A tryptophan sat at the heart of the modelled site on the target, a DUF3859 domain-containing protein from an unclassified Parabacteroides. The starting binder, a 126-residue nanobody, gathered CDR1 and CDR2 around this ring, while CDR3 covered a hydrophobic patch on nearby strands. All structures and effects on binding were computed, not measured.

Target sequence: MPKIAPVFSIKSYGLYTAWDRGSKDLPKIIKHTLDIPAELGVEFGFILSVKKGKGEILEYCIDHPPFCDEDGKVMPPFVGTYFVNSNDFEFFLGDTIWEPADDKRGTWTLVVSYKGKEVARKCFNIF

Starting nanobody: EVQLVESGGGLVQAGDSLRLSCTASGRTISNYIMAWFRQAPGKEREFVSVIRVASRDRDYADSVRGRFSISADSAKNTVYLQMNSLKPEDTAVYYCAVEEVPYGFGPRSRSFYDHWGQGTQVTVSS

Structure prediction before any mutation:
């Protein structure tokens, strides 16, 4: 039977509670903002709500400032996929600012796509 | 299937240094987040340090910041924990862990160290 198309919406964006390394719970929104301080431990991003998408695969891309790998080469954008495991699904896309903080300053563009089409986007400025 | 093997633990005196190693097999760690945790007798397992292997971004628990240093050697598929100025309260079994997905973004990356080593004992006497 044909599947009903998933419905996507950004539930929240900005600053979130700090990463709890022992929990799989979503972080909680602290402040809606696109301006993120370059401070250690800061968690930023957005929560995407996905309805009627159980079994689907999302694609994500995080384009970030040109910080480097261990060989001194500029890191490519962070890319990957994410499996939707329920028909009422929430997904956090973001990052935590770790040492060193200074090379994280600049524009972070976070994009989620589904079957090659963009379904969510936020641009953050880490200052 | 990934296997993680810790080594380098032992009995030392307060103020001494130790270097722990965690070598992975079955998975190339270069695109992953890897961490050290520790568990003292009668206590819950607690976070020590974490590294994003490719970019060398890292974080530390406040109790070890400035004394411990995490690093990685991607060619040897190994993560290290250099422990300096050791104190009796650092006594614990130290565990290495790796995240389930590379560069874990989203809810699963915050909650999943799905592969753990067997641990290495560190004992610091006064």
């Amino acid at each position: 039977m044909p599947k009903i198309a998933p419905v996507f919406s950004i539930k929240s964006y900005g600053l979130y509670t700090a990463w709890d390394r022992g929990s799989k719970d979503l972080p909680k929104i602290i402040k809606h903002t696109l301006d993120i301080p370059a401070e250690l431990g800061v968690e930023f991003g957005f929560i995407l709500s996905v309805k009627k998408g159980k079994g689907e695969i999302l694609e994500y891309c995080i384009d970030h400032p040109p910080f480097c790998d261990e060989d001194g080469k500029v890191m490519p954008p962070f890319v990957g996929t994410y499996f939707v495991n329920s028909n009422d699904f929430e997904f956090f896309l973001g990052d935590t600012i770790w040492e060193p903080a200074d090379d994280k300053r600049g524009t972070w563009t976070l994009v989620v796509s589904y079957k090659g089409k963009e379904v969510a986007r936020k641009c953050f400025n880490i200052f | 299937e990934v296997q993680l093997v810790e080594s380098g633990g032992g009995l030392v005196q307060a103020g001494d240094s130790l270097r722990l190693s965690c070598t992975a097999s079955g998975r190339t760690i270069s695109n992953y987040i890897m961490a050290w945790f520790r568990q003292a007798p009668g206590k819950e397992r607690e976070f020590v340090s974490v590294i994003r292997v490719a970019s060398r971004d890292r974080d530390y628990a406040d109790s070890v910041r400035g004394r411990f240093s995490i690093s990685a050697d991607s060619a040897k598929n190994t993560v290290y924990l250099q422990m300096n100025s050791l104190k009796p309260e650092d006594t614990a079994v130290y565990y290495c862990a790796v995240e389930e997905v590379p560069y874990g973004f989203g809810p699963r990356s915050r909650s999943f160290y799905d592969h753990w080593g067997q641990g290495t004992q560190v004992t610091v006497s006064s």

Numbering runs sequentially along each chain rather than by an antibody scheme, and every mutated residue belongs to the binder.

Step 1 was Val53Ile/Ser55Asp/Phe105Glu. In CDR2, Val53 grazed target Glu70 and Ser55 lay against target Phe67 and Met75. In CDR3, Phe105 covered target Tyr60, Ile62, Phe78, Gly94 and Asp95. The change was predicted to hurt binding badly. No reliable complex emerged, perhaps partly because a carboxylate is costly to bury on a hydrophobic patch.

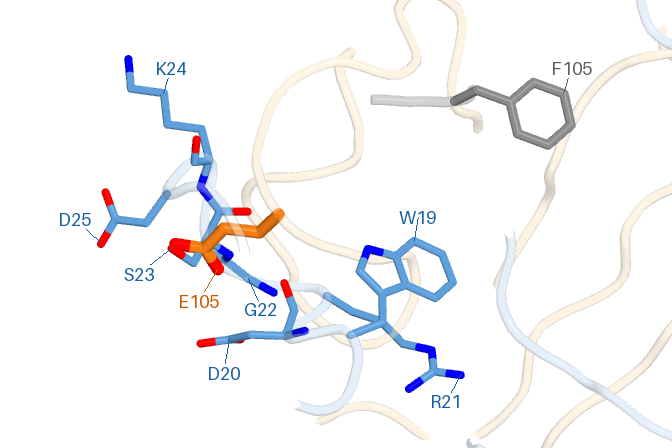
Phe105Glu laid onto the earlier pose, with the old side chain gray, the new one orange and target Trp19 through Asp25 blue. Each close-up shows one of several predicted models, with close polar atoms joined by dashes; the discussion ignores those that don't recur across predictions.

Step 2 tried Asp57Ser/Tyr103Lys/Gly106Lys. Asp57 of CDR2 touched target Trp98 and formed a salt bridge with target Lys104, close to the like charge of target Asp103. In CDR3, Tyr103 rested on target Phe78 and Gly106 brushed target Phe91 and Phe92. Together, the mutations appeared to strongly disfavor modelled binding. The binder's placement became uncertain, and the lysines may have been poor partners for aromatic surface.

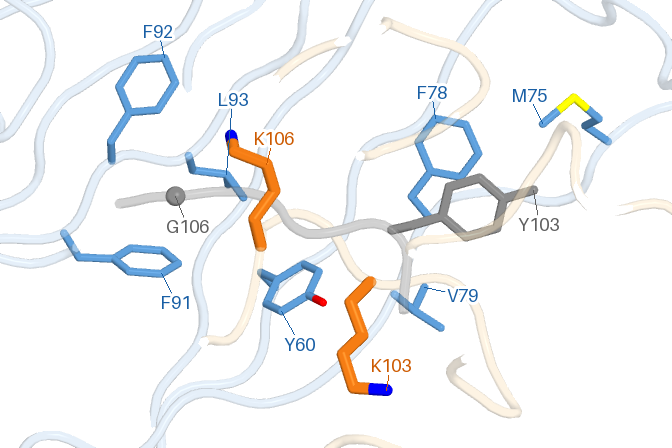
Tyr103Lys and Gly106Lys, with target Tyr60, Phe78, Phe91 and Phe92.

Step 3 combined Asp57Leu/Asp59Asn/Tyr113Leu. Both CDR2 aspartates touched target Trp98, pairing with target Lys104 and Arg21 respectively, while Tyr113 of CDR3 skimmed target Trp19. Introduced into the running best, they produced a large predicted loss in binding. No dependable pose remained, plausibly because two salt bridges were removed at once.

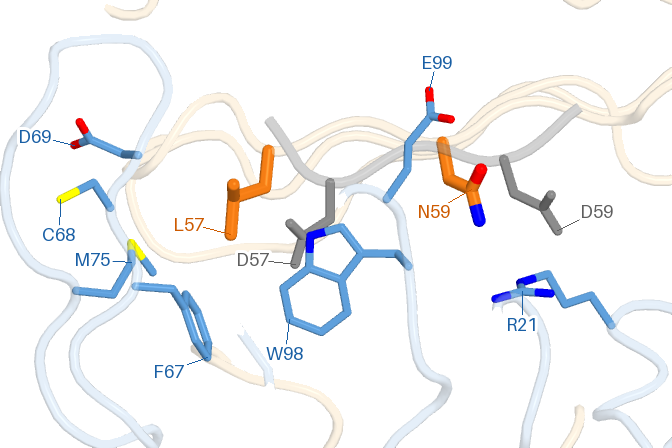
Asp57Leu and Asp59Asn, with target Arg21, Trp98 and Glu99.

Step 4 altered CDR3 with Phe105Ala/Pro107Ala/Ser111Gly. Phe105 occupied the hydrophobic patch, Pro107 grazed target Tyr82 and Phe91, and Ser111 met target Lys24. Affinity was expected to increase, and this became the running best. Ala105 still touched target Tyr60 and Ile62, and its backbone hydrogen-bonded to that tyrosine. Ala107 made only light contact, Gly111 made none that lasted, and binder Val101 reached target Tyr82. Smaller, less constrained residues may have let the loop settle, though no mutation was isolated.

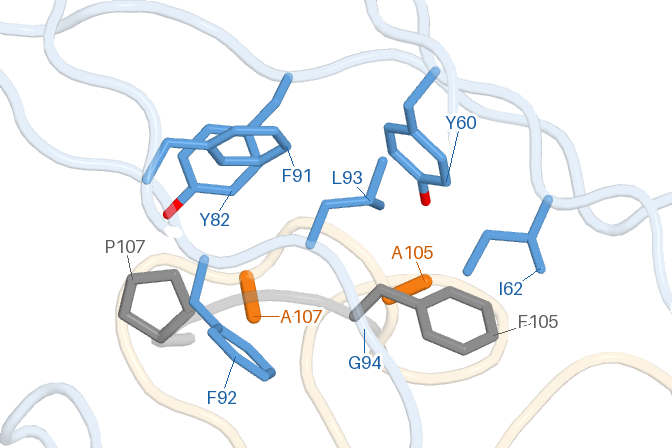
Phe105Ala and Pro107Ala, with target Tyr60, Ile62, Tyr82 and Phe91.

Step 5 was Ala54Val, at a CDR2 residue that touched target Met75 and shared a backbone hydrogen bond with target Glu70. The variant was modelled as sharply affinity-reducing. Valine kept the methionine contact but lost the bond, while binder Ser55 left target Phe67 and framework Ser74 released target Glu70. Branching near the backbone probably disturbed a close fit.

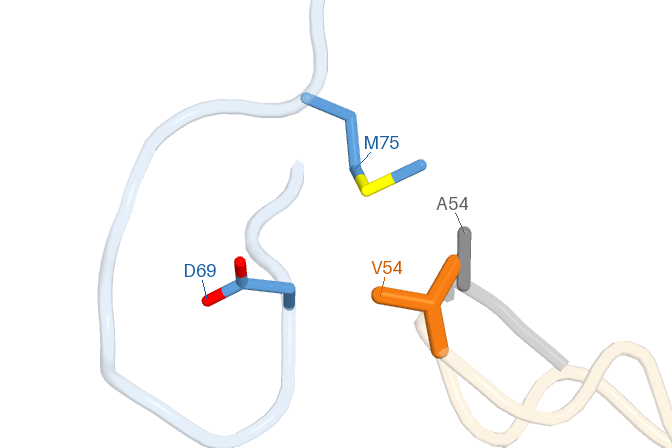
Ala54Val, with target Asp69 and Met75.

Step 6 tested Val50His/Arg52Tyr/Tyr103Met. In CDR2, Val50 touched target Trp19 and Trp98, and Arg52 lay against target Phe78 and Trp98 while pairing with target Asp95. Tyr103 also met target Phe78. Predicted binding was far worse than for the running best. The complex was left unresolved, possibly through loss of the salt bridge and crowding around the tryptophans.

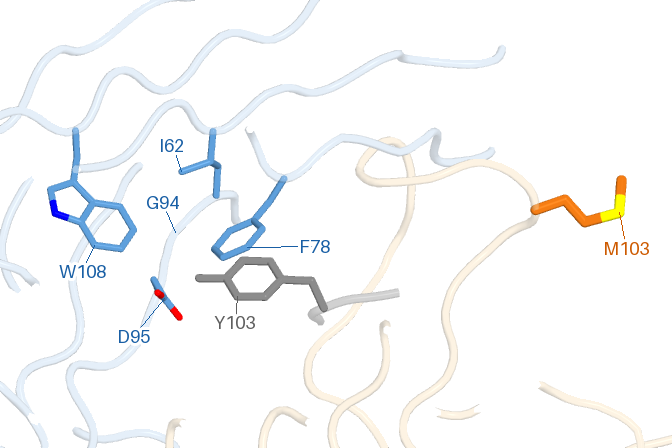
Tyr103Met laid onto the earlier pose, with target Ile62, Phe78 and Asp95.

Step 7 introduced Asp57Leu/Arg110Lys/Tyr113Arg. Asp57 still paired with target Lys104, while in CDR3 Arg110 brushed target Ser23 and Tyr113 rested on target Trp19. The change severely hurt computed binding. There was no trustworthy pose to inspect, but leucine, as in step 3, would have denied the target lysine a polar partner.

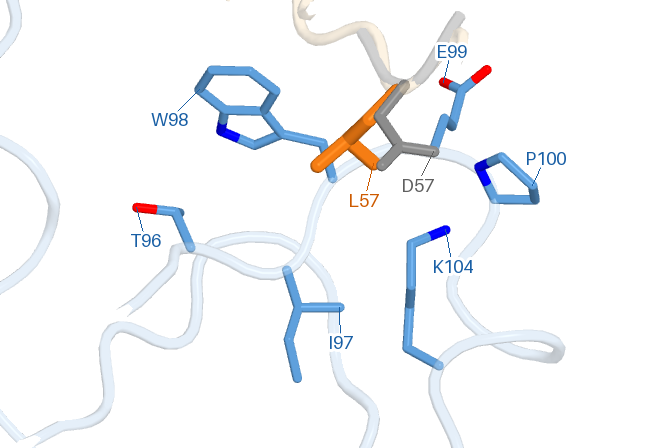
Asp57Leu laid onto the earlier pose, with target Trp98, Glu99 and Lys104.

Step 8 was Arg56Met/Asp57Gln/Ser109Ala. Arg56 of CDR2 hydrogen-bonded to the backbone of target Glu70, Asp57 met target Trp98 and Lys104, and Ser109 of CDR3 bonded to the backbone of target Lys24 and Asp25. As a set, these appeared to disfavor predicted binding heavily. Met56 and Gln57 stayed against their neighbours without the polar links, Ala109 lay on target Tyr82, and binder Asp59 left target Trp98. Packing alone presumably could not replace those links.

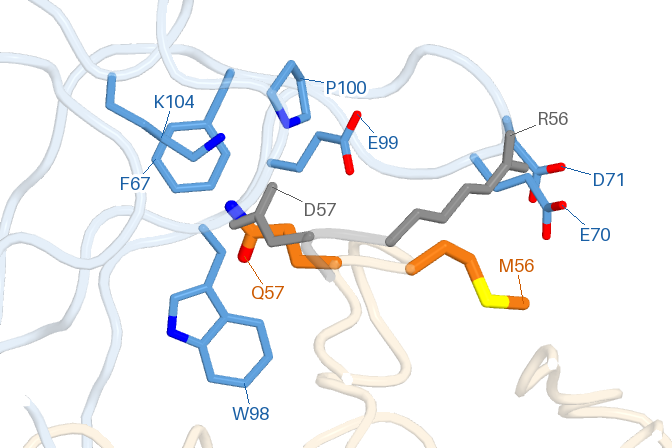
Asp57Gln and Arg56Met, with target Glu70, Trp98 and Lys104.

Step 9 tried Asp57Ser/Val101Ile/Tyr103Phe. Asp57 sat by target Trp98, Asp103 and Lys104, while Val101 and Tyr103 touched target Tyr82 and Phe78 respectively. Introduced into the running best, they produced a predicted gain in binding and were kept. In a shifted pose, Ser57 stayed on target Trp98 and hydrogen-bonded to target Lys104, Phe103 spread across target Tyr60, Ile62 and Phe78, and Ile101 had no stable partner. Binder Pro102 reached target Phe78, and the backbone of binder Gly104 bonded to target Asp95. Less charge repulsion and an easier ring to bury may both have contributed. Asp57Ser had also featured in step 2, so its companions or background evidently mattered.

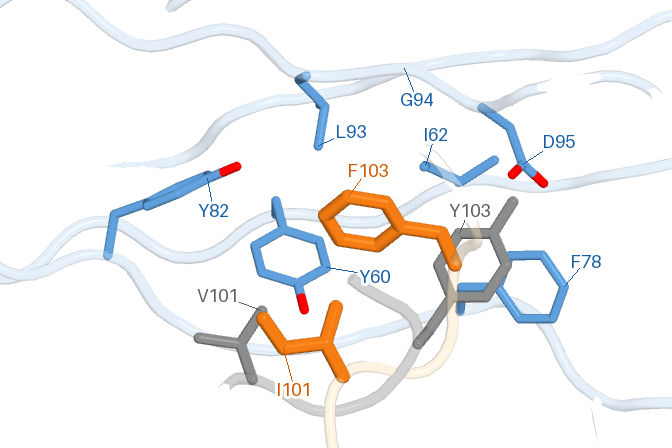
Tyr103Phe and Val101Ile, with target Tyr60, Ile62, Phe78 and Tyr82.

Step 10 made Phe112Leu, at a CDR3 position without lasting target contact. Affinity was expected to fall steeply. Leucine found no partner either, but the pose moved: binder Ser55, Pro102 and Phe103 lost target Met75, Phe78 and Tyr60 respectively, and Phe103 picked up the methionine. The ring at position 112 may have supported the loop's shape.

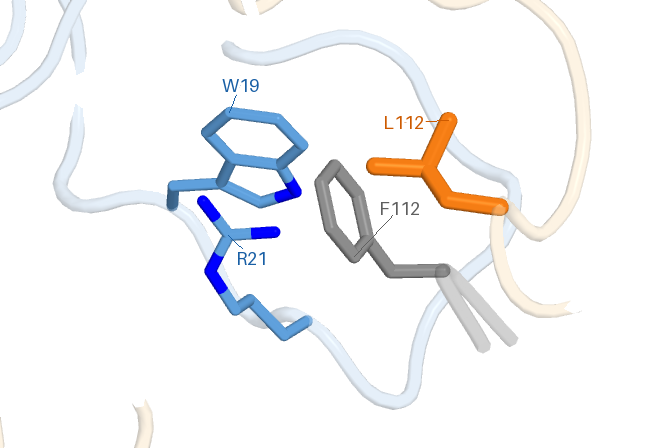
Phe112Leu, with target Trp19 and Arg21.

Step 11 was Ser109Gly, where the serine now leaned on target Asp20. This was modelled as a strongly affinity-reducing mutation. No convincing pose was found, and glycine may have loosened the loop as well as removing a contact.

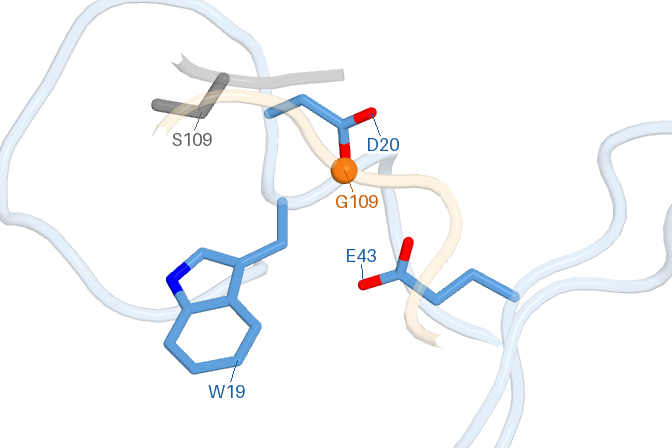
Ser109Gly laid onto the earlier pose, with target Trp19, Asp20 and Glu43.

Step 12 tested Arg108Tyr, replacing a CDR3 arginine with no consistent target partner. Computed binding fell far below that of the running best. The binder could not be placed reliably, and the contacts did not explain why.

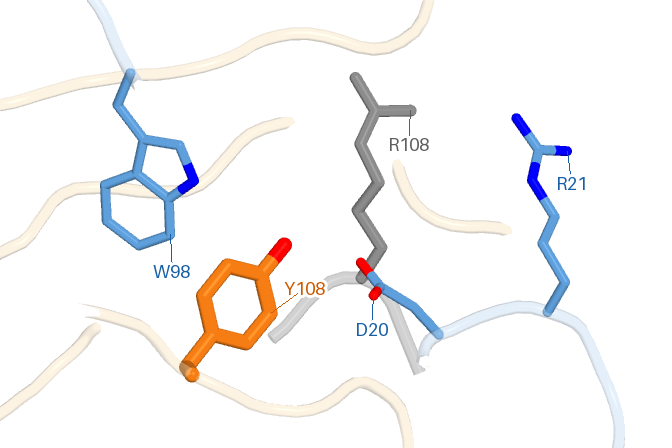
Arg108Tyr laid onto the earlier pose, with target Asp20, Arg21 and Trp98.

Step 13 introduced Pro102Glu, where the CDR3 proline rested on target Phe78. The change was predicted to hurt binding greatly. Glutamate held no contact and the pose shifted, separating binder Ser55, Phe103 and Gly104 from target Met75, Ile62 and Asp95 respectively. Proline had probably supplied both nonpolar surface and a useful backbone constraint.

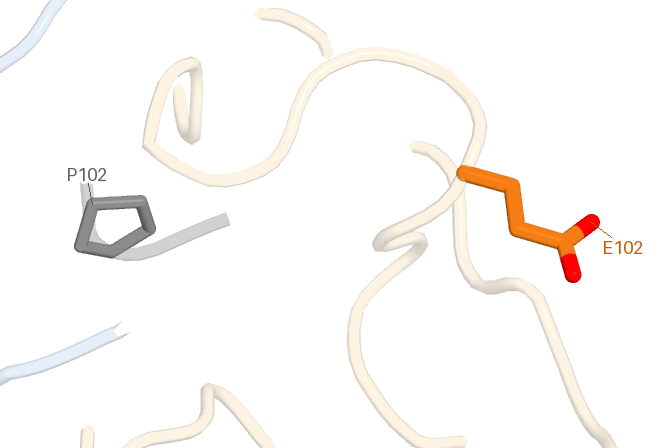
Pro102Glu, with the old binder laid onto the new pose and no target residue near enough to draw.

Step 14 combined Ser57Arg/Phe103Tyr/Ala107Ser. Ser57 bonded to target Lys104, Phe103 covered the hydrophobic patch, and both Ser57 and Ala107 touched target Trp98. Taken together, they appeared to disfavor modelled binding markedly. No credible complex resulted. Arginine may have repelled the lysine, and the two added hydroxyls may have suited their nonpolar surroundings poorly.

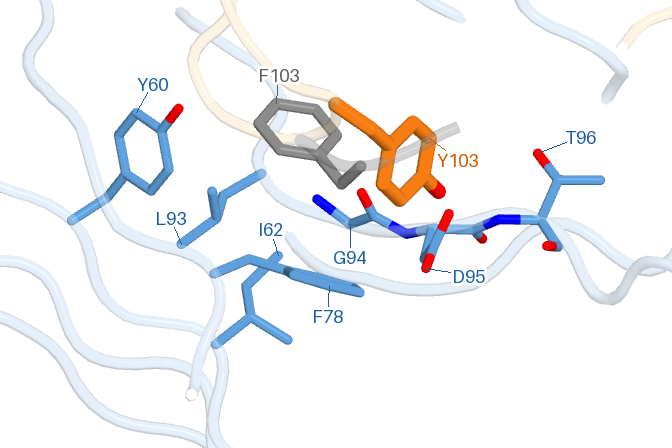
Phe103Tyr laid onto the earlier pose, with target Tyr60, Ile62 and Phe78.

Step 15 was Glu99Ser, at a CDR3 residue without lasting target contact. Introduced into the running best, it produced a gain in predicted binding and was carried forward. Serine had no stable partner either, so the contacts gave no explanation. An effect on loop shape or overall charge was possible.

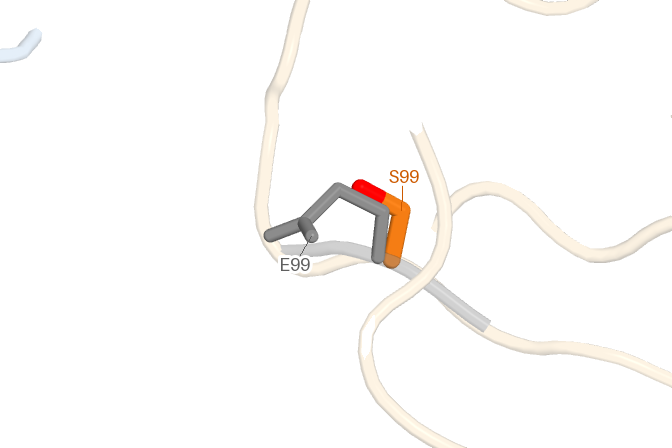
Glu99Ser, with no target residue near enough to draw.

Step 16 tried Ile33Leu/Arg56Lys/Ser109Arg. Ile33 of CDR1 touched target Trp98, Arg56 paired with target Glu70, and Ser109 hydrogen-bonded to target Asp20 and the backbone of target Arg21 and Gly22. Affinity was expected to stay about the same, and the mutations were not kept. Leu33 and Lys56 preserved their predecessors' roles, while Arg109 met target Trp19 and the backbone of target Ser23. New salt bridges from binder Arg58 and Arg108 to target Glu99 and Asp20 may have offset contacts lost at target Phe67 and Arg21.

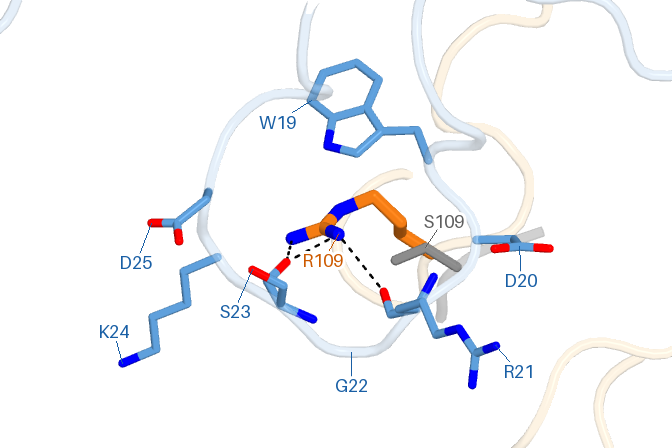
Ser109Arg, with target Trp19 through Asp25.

Step 17 tested Ser55Asp/Arg56Phe/Ile101Phe. Ser55 lay against target Phe67 and Met75, Arg56 paired with target Glu70, and Ile101 grazed target Arg21. The variant was predicted to reduce affinity. Asp55 kept both contacts, Phe101 only brushed target Tyr60, and Phe56 touched target Glu70 without a salt bridge. Losing that bridge while adding an acid beside hydrophobic residues was a plausible cause.

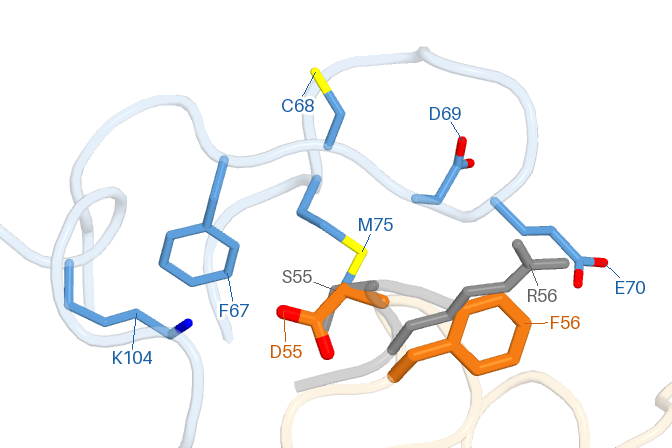
Ser55Asp and Arg56Phe, with target Phe67, Glu70 and Met75.

Step 18 was Ala54Arg/Ala105Tyr/Phe112Asp. Ala54 met target Glu70 and Met75. Ala105 now touched target Phe92 and Asp95 and bonded through its backbone to target Arg21, on which Phe112 also rested. Modelled binding was worse than for the running best. Arg54 kept its backbone bond and added a salt bridge to target Asp69, and Tyr105 met target Trp19 and Phe92, but binder Asp112 and Ser109 were both off target Arg21. Disruption in CDR3 may have outweighed the new bridge.

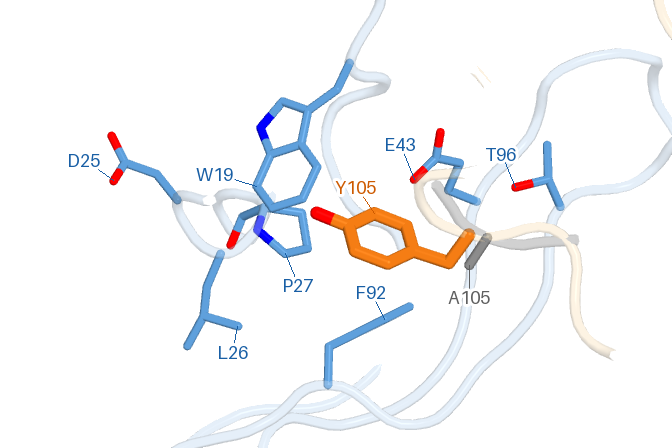
Ala105Tyr, with target Trp19, Glu43 and Phe92.

The best design overall came from step 15. It carried Asp57Ser/Glu99Ser/Val101Ile/Tyr103Phe/Phe105Ala/Pro107Ala/Ser111Gly, had a confidently modelled interface, and was predicted to bind far better than the start.

Final nanobody: EVQLVESGGGLVQAGDSLRLSCTASGRTISNYIMAWFRQAPGKEREFVSVIRVASRSRDYADSVRGRFSISADSAKNTVYLQMNSLKPEDTAVYYCAVSEIPFGAGARSRGFYDHWGQGTQVTVSS

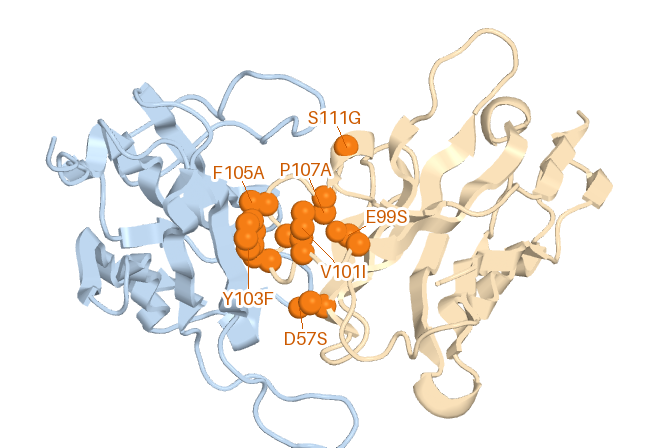
The whole final complex, with the target pale blue, the binder pale orange and side chains that differ from the start as orange spheres.

The predictions favored a binder that enclosed target Trp98 with aliphatic residues at 33, 50 and 107, alongside Asp59 and an Arg52 that also paired with target Asp95. They favored a small polar residue at binder 57 facing target Lys104, an intact backbone bond from binder 54 to target Glu70, and a positive charge at binder 56 for the same glutamate. Binder Arg58, Tyr60 and Arg65 held target Glu99 but were never varied. In CDR3, the preferred arrangement put Pro102 and Phe103 on the patch of target Tyr60, Ile62 and Phe78, with small residues at 99 and 105 and a hydrogen-bonding side chain at 109 facing the loop around target Asp20.

The clearest mutations to avoid, each predicted to be very costly alone, were Ala54Val, Pro102Glu, Arg108Tyr, Ser109Gly and Phe112Leu, two of them at positions that then had no stable target contact. Charges aimed at the hydrophobic patch and larger residues at binder 57 also looked unfavorable, although that evidence came mostly from combined mutations.